Target, a putative bacteriocin transport accessory protein from Streptococcus: MSSFEESVAQFKEVTAKELSEKLANKEDLVAFIGRPTCPYCQRFVPKLANVIKEESIAVYYLNSGNLEDQSQIMALRNKYDVPTVPGLLVSKAGETKVVCDSSVTEPFISSFIKG

Starting design, an 86-residue minibinder: MSFDEVLAKLENVAAKAGELSPETQIQAFAFIIYQLVGAKNFVRFLRRLIRSKKLSRRARELLQLIDKNPDRFLRLAAKDDQENDQ

Structure prediction before any mutation:
């Protein structure tokens, strides 16, 4: 089992439709958008997993490599400005923010989720 | 994945697109092709798909729109594999 697989096992996988509905309803949430075949995602996701485990934060996972769901995934990424993966999306109080940068540190990730 | 399985997947994606814009559907098609064959084979495989008699009119039209500027859509499909600020 890869480090990516171990990390995302801690998240709750959702479809693009499910995530889009939650965002449209202005639910507070944290979502990781990425795929196992992306080296940048492989470097990013263990850092996210460490942060959420230490702080007991729930995270959704949208697998951007799901070819059968690709139109809906592409629509979500366009609407919420997720131009590359890994994408870390935070929705809080009806406001959505995204960072697409695999090089961010664990303290940055923690601050981004909490802020 | 066989050629016929790729055709079936593209048809399913087109059928599920509903009210999504053509641009979004084209991006999805290009991403699927790129993920399956890579940059080197993108144009060749795209044109092989277009020539298939098994495609619906809708799926063929989307692929033909990609083929009007294949390098642009290849670059969009490959964005995840490109260094951003790393």
């Amino acid at each position: 089992m890869s480090s990516f697989e171990e990390s995302v096992a801690q998240f709750k996988e959702v479809t693009a439709k499910e995530l889009s509905e939650k965002l449209a309803n202005k639910e507070d949430l944290v979502a990781f958008i990425g795929r196992p075949t992306c080296p940048y995602c492989q470097r990013f996701v263990p850092k996210l997993a460490n942060v959420i485990k230490e702080e007991s934060i729930a995270v959704y996972y949208l697998n951007s490599g799901n070819l059968e769901d690709q139109s809906q995934i592409m629509a979500l990424r366009n609407k919420y400005d997720v131009p590359t993966v890994p994408g870390l999306l935070v929705s809080k109080a009806g406001e959505t923010k995204v960072v697409c940068d695999s090089s961010v540190t664990e303290p940055f990730i923690s601050s981004f989720i909490k802020g | 994945m066989s050629f016929d399985e790729v055709l079936a997947k593209l048809e399913n994606v087109a059928a599920k697109a509903g009210e999504l814009s053509p641009e979004t559907q084209i991006q999805a098609f290009a991403f699927i092709i790129y993920q399956l064959v890579g940059a080197k084979n993108f144009v060749r495989f795209l044109r092989r798909l277009i020539r298939s008699k098994k495609l619906s009119r809708r799926a063929r039209e989307l692929l033909q729109l990609i083929d009007k500027n294949p390098d642009r859509f290849l670059r969009l499909a490959a964005k995840d594999d490109q260094e951003n600020d790393q």

The site includes a target loop bearing Leu67 and Glu68, the helical stretch from Gln70 to Asn78, and nearby Arg35, Tyr40, Thr84 and Val85. The binder meets it mainly through its first two helices and its C-terminal end. All structures and outcomes here are computed rather than measured in a laboratory. Each round modifies the incumbent, the best design so far.

## Round 1

Problem: Binder Lys9 and Leu36 both rest against target Leu67, and Lys9 forms a salt bridge with target Glu68. What do K9A and L36I do together?

Solution: Predicted affinity falls sharply, and the complex cannot be modelled reliably. Losing the lysine's reach and charge may be responsible, but L36I could also contribute.

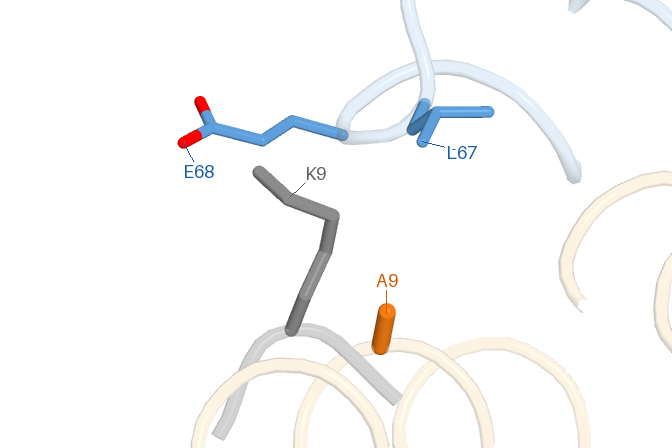
K9A beside target Leu67 and Glu68, with the old side chain gray, the new one orange and target residues blue. These views use one predicted model apiece and draw its polar contacts as dashes; a bond that most other predictions lack is treated as absent in the text.

## Round 2

Problem: Leu20, in a binder loop, touches target Ser71, Gln72 and Ala75. How does L20V fare?

Solution: It outperforms the start in silico and becomes the incumbent. Val20 keeps the Ser71 and Ala75 contacts but leaves Gln72, while binder Ala28 loses target Ser71. The smaller side chain may fit more comfortably, though the contacts alone do not explain the gain.

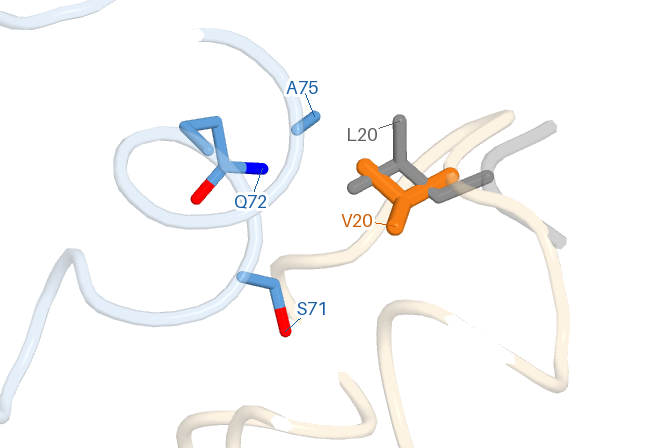
L20V with target Ser71, Gln72 and Ala75.

## Round 3

Problem: In binder helix 1, the backbones of Lys16 and Ala17 hydrogen-bond to target Gln72, and Lys16 also bonds to the backbone of target Glu68. What follows from K16R with A17L?

Solution: The modelled interaction gets much weaker. Both new residues only graze the target, and binder Asn12, Val13 and Gln27 lose contacts too. Added bulk may push the helix out of position.

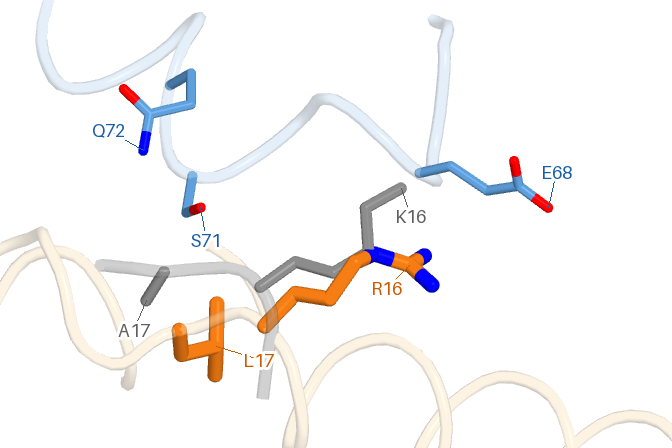
K16R and A17L with target Glu68, Ser71 and Gln72.

## Round 4

Problem: Binder Asn12, in helix 1, hydrogen-bonds to target Glu68, while Asp85 in the binder's tail has no lasting partner. What happens with N12R and D85H?

Solution: Predicted affinity rises, and both substitutions are carried forward. Arg12 makes a salt bridge with Glu68, and His85 brushes target Thr84. The new charge pair is a plausible cause, but neither substitution is tested alone.

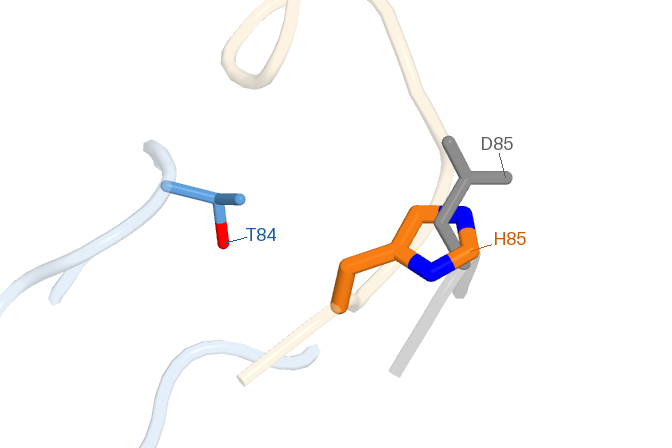
D85H with target Thr84.

## Round 5

Problem: Leu36 in binder helix 2 lies against target Leu67, and tail residue Asp81 pairs with target Arg35. How do L36W and D81E fare?

Solution: The pair scores far below the incumbent. Glu81 keeps the salt bridge and reaches target Cys38, but Trp36 finds no stable contact, and binder helix 1 shifts its contacts, losing some with target Glu68 and Gln72. Tryptophan may be too large, although the longer acid could also matter.

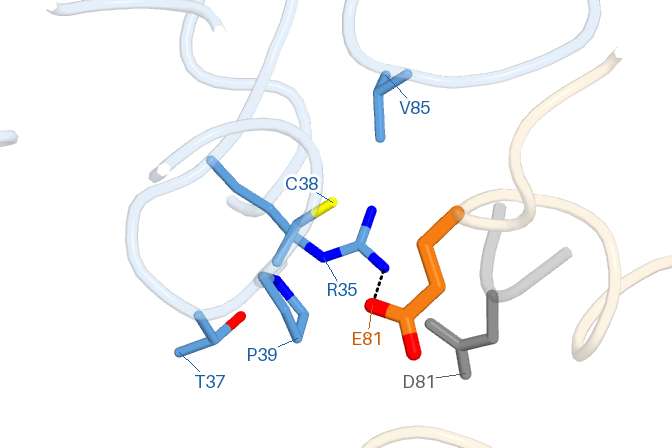
D81E with target Arg35, Cys38 and Val85.

## Round 6

Problem: In the incumbent, Lys16 forms a salt bridge with target Glu68, and its backbone bonds to target Gln72. What does K16N do?

Solution: Predicted affinity is about unchanged, and the incumbent stays. Asn16 keeps only the backbone bond, suggesting that this salt bridge is dispensable, perhaps because binder Lys9 and Arg12 also pair with Glu68.

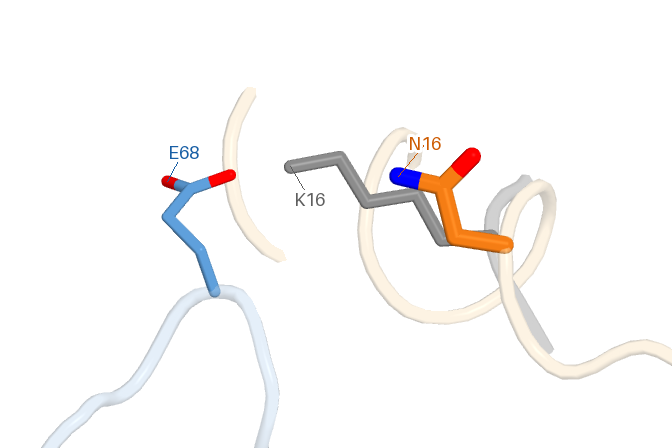
K16N with target Glu68.

## Round 7

Problem: Lys9, in binder helix 1, lies along target Leu67 and pairs with target Glu68. What is the effect of K9H?

Solution: The modelled interaction gets far weaker. His9 touches both residues but forms no salt bridge, and binder Val20 loses target Ala75. Histidine is shorter and mostly neutral, so this position probably needs a long, positive side chain, consistent with round 1.

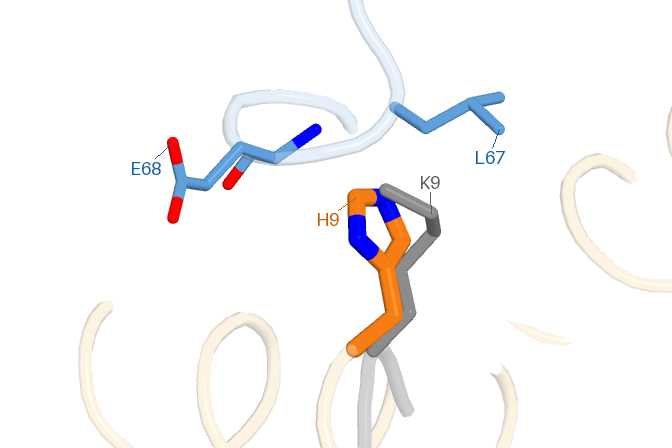
K9H with target Leu67 and Glu68.

## Round 8

Problem: Gln82 in the binder's tail just grazes target Tyr40. How does Q82R compare?

Solution: It scores about level with the incumbent and is not kept. Binder Lys16 gains a hydrogen bond to the backbone of target Glu68, but Arg82 has no regular partner, which probably explains the indifference.

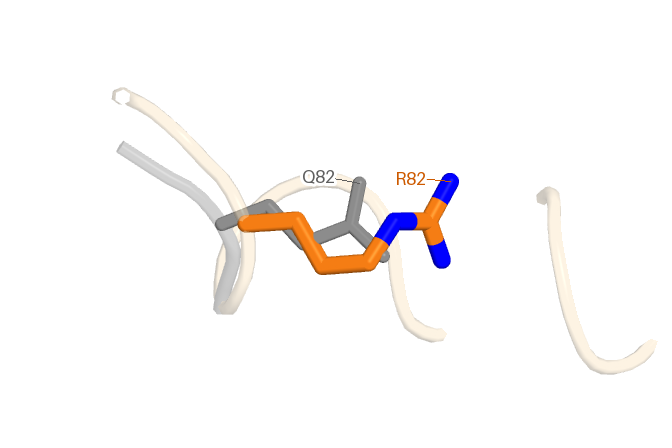
Q82R, with no target residue near enough to draw.

## Round 9

Problem: Leu65, in binder helix 4, makes no sustained contact with the target. What does L65R do?

Solution: Predicted affinity holds roughly steady, and the incumbent remains. Arg65 also stays off the interface, so its charge presumably has little to act on.

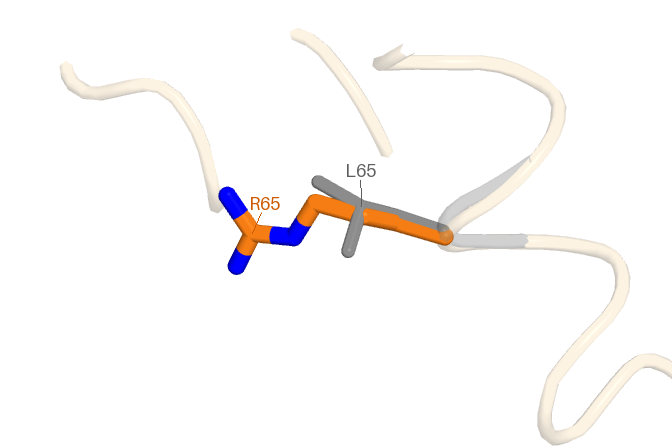
L65R, with no target residue within drawing range.

## Round 10

Problem: Binder Val13 touches target Glu68, and Phe31 in binder helix 2 covers target Leu67, Gln70 and Met74. What comes of V13A with F31M?

Solution: The pair performs much like the incumbent in silico and is not adopted. Ala13 keeps Glu68 and adds a backbone bond to target Ser71, while Met31 retains Gln70 and Met74 but gives up Leu67. Both substitutions may be tolerated, or their effects may cancel.

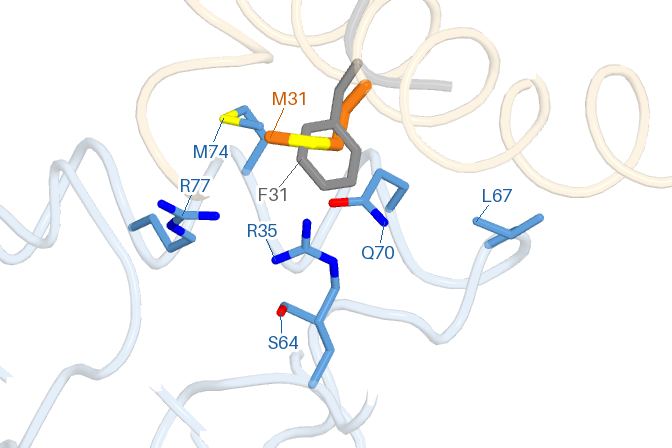
F31M with target Leu67, Gln70 and Met74.

## Round 11

Problem: Gln25 in binder helix 2 skims target Ser71, and tail residue Glu83 leans on target Tyr40. How do Q25E and E83D fare?

Solution: Predicted affinity falls. Glu25 remains peripheral, Asp83 trades packing for a backbone bond to Tyr40, and binder Lys16 loses its salt bridge. The shorter acid may cover the ring less well, but its effect is not isolated.

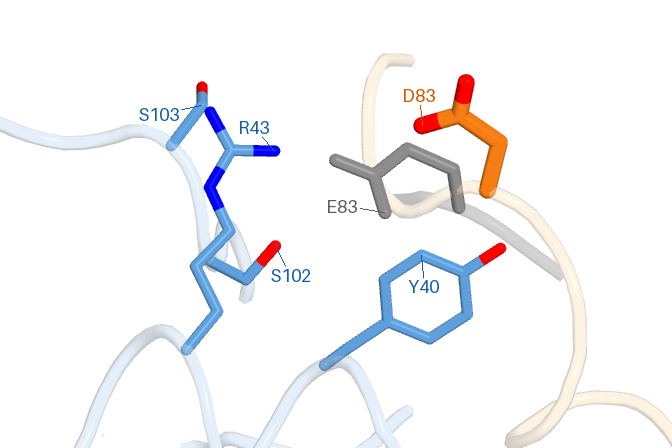
E83D with target Tyr40, Arg43 and Ser102.

## Round 12

Problem: Binder Gln25 lightly touches target Ser71, while Leu49 in binder helix 3 lies off the interface. What happens with Q25K and L49A?

Solution: The variant underperforms in silico. Contacts at both positions are unchanged, but binder Lys16 loses its backbone bond to target Gln72. The cause is unclear; alanine might loosen the binder's own packing, or position 25 might disfavor either charge.

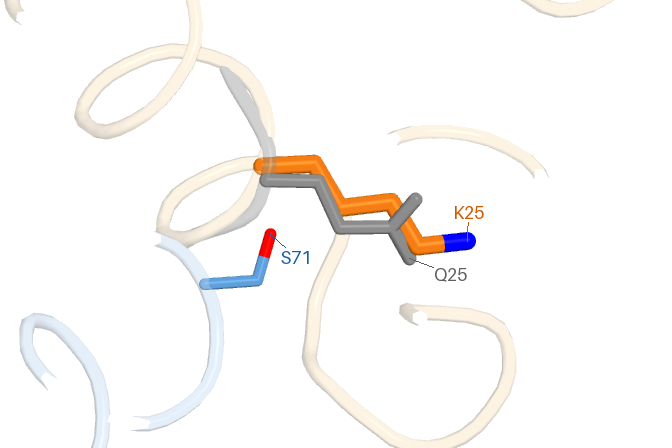
Q25K with target Ser71.

## Round 13

Problem: Gln27, in binder helix 2, sits against target Met74 and hydrogen-bonds to target Asn78. What does Q27K do?

Solution: Predicted affinity falls steeply. Lys27 still meets Met74, but the Asn78 bond disappears. A neutral amide can both donate and accept hydrogen bonds, which probably suits this partner better than a charged amine does.

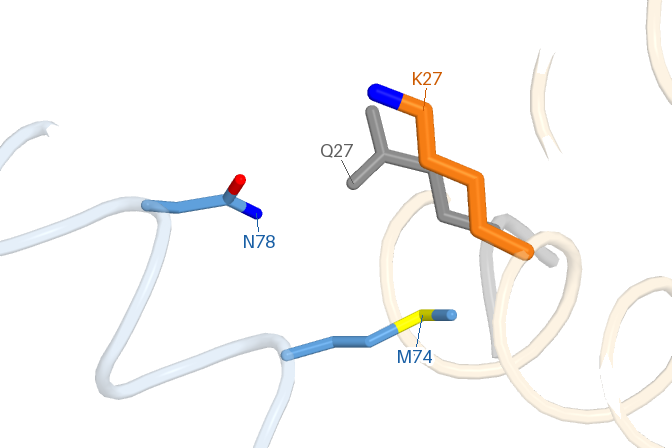
Q27K with target Met74 and Asn78.

## Round 14

Problem: Binder Lys16 engages target Glu68 by its charge and target Gln72 by its backbone. How does K16G compare?

Solution: It scores below the incumbent. Gly16 keeps the backbone bond and loses the salt bridge. Since asparagine gives up that bridge without penalty, the likelier cause is glycine's tendency to destabilize a helix.

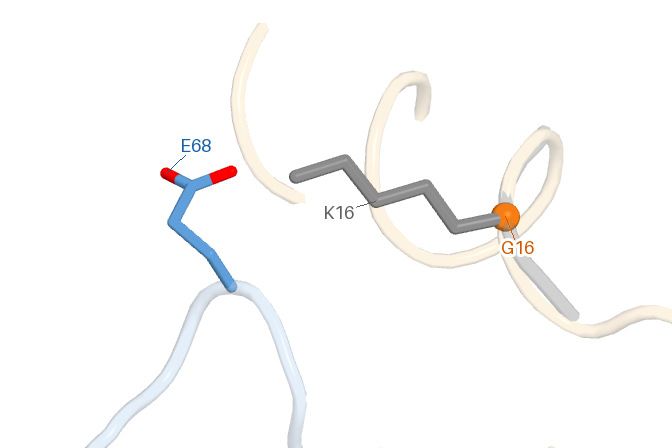
K16G with target Glu68.

## Round 15

Problem: Asp81 in the binder's tail forms a salt bridge with target Arg35. What is the effect of D81F?

Solution: The modelled interaction weakens greatly. Phe81 lies against Arg35 without pairing with its charge. At target Glu68, binder Arg12 gains packing and binder Lys16 loses its salt bridge. Nonpolar contact with Arg35 seems a poor replacement for an acid.

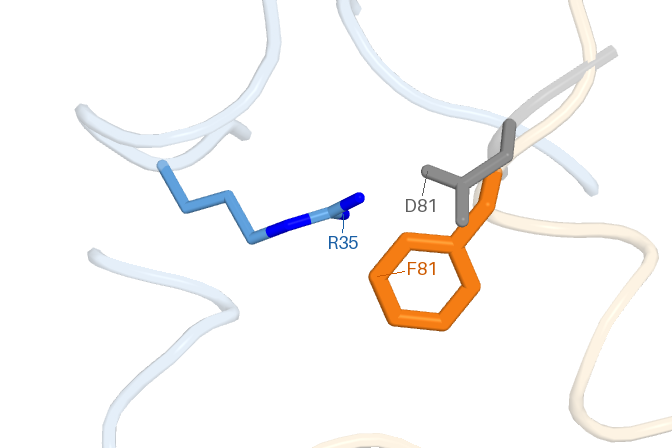
D81F with target Arg35.

## Round 16

Problem: Binder Val20 touches target Ser71 and Ala75, while binder Asp80 forms salt bridges with target Arg35 and Arg77 and touches target Val85. What do V20Q and D80V do?

Solution: Together they score far below the incumbent. Gln20 loses Ala75, and Val80 loses both salt bridges, though it touches target Met74 and makes backbone bonds to Arg77 and Val85. The missing charge is a likely cause, but V20Q may share responsibility.

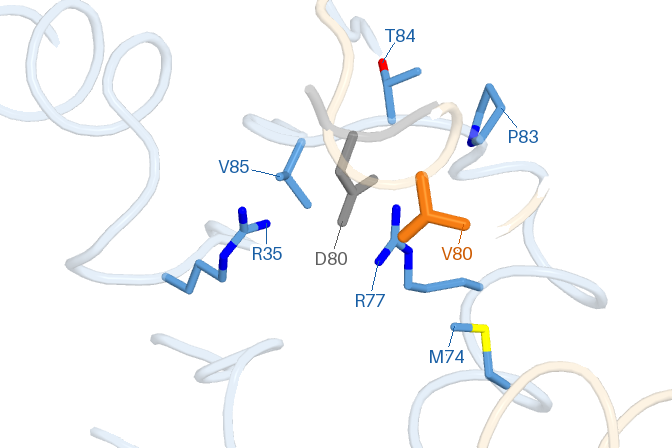
D80V with target Arg35, Met74, Arg77 and Val85.

## The resulting design

The best design carries L20V, N12R and D85H. It outperforms the start in silico, and its interface is predicted with confidence.

Final sequence: MSFDEVLAKLERVAAKAGEVSPETQIQAFAFIIYQLVGAKNFVRFLRRLIRSKKLSRRARELLQLIDKNPDRFLRLAAKDDQENHQ

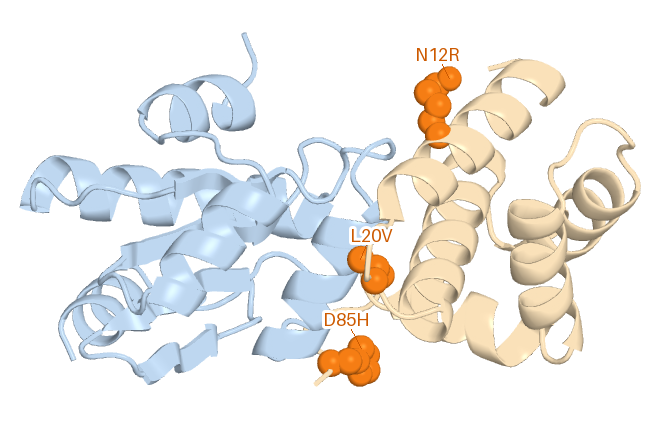
The final complex, with the target pale blue, the binder pale orange and side chains that differ from the start as orange spheres.

The predictions favor a binder that matches two oppositely charged patches. Target Glu68 is best served by long, positive side chains, most clearly binder Lys9 and probably Arg12. Target Arg35 and Arg77 call for acids in the binder's tail, with direct evidence for Asp81 and support from a paired substitution for Asp80.

Between these patches, the predictions favor a compact valine at binder position 20 and the amide of Gln27 facing target Asn78. Binder Phe31, Ile32 and Leu36 supply nonpolar cover for target Leu67, while binder positions 65 and 82 tolerate arginine and position 16 accepts asparagine. The models argue against removing the key charges, placing lysine at 27 or placing glycine at 16, and, less certainly, against adding bulk at 16, 17 or 36.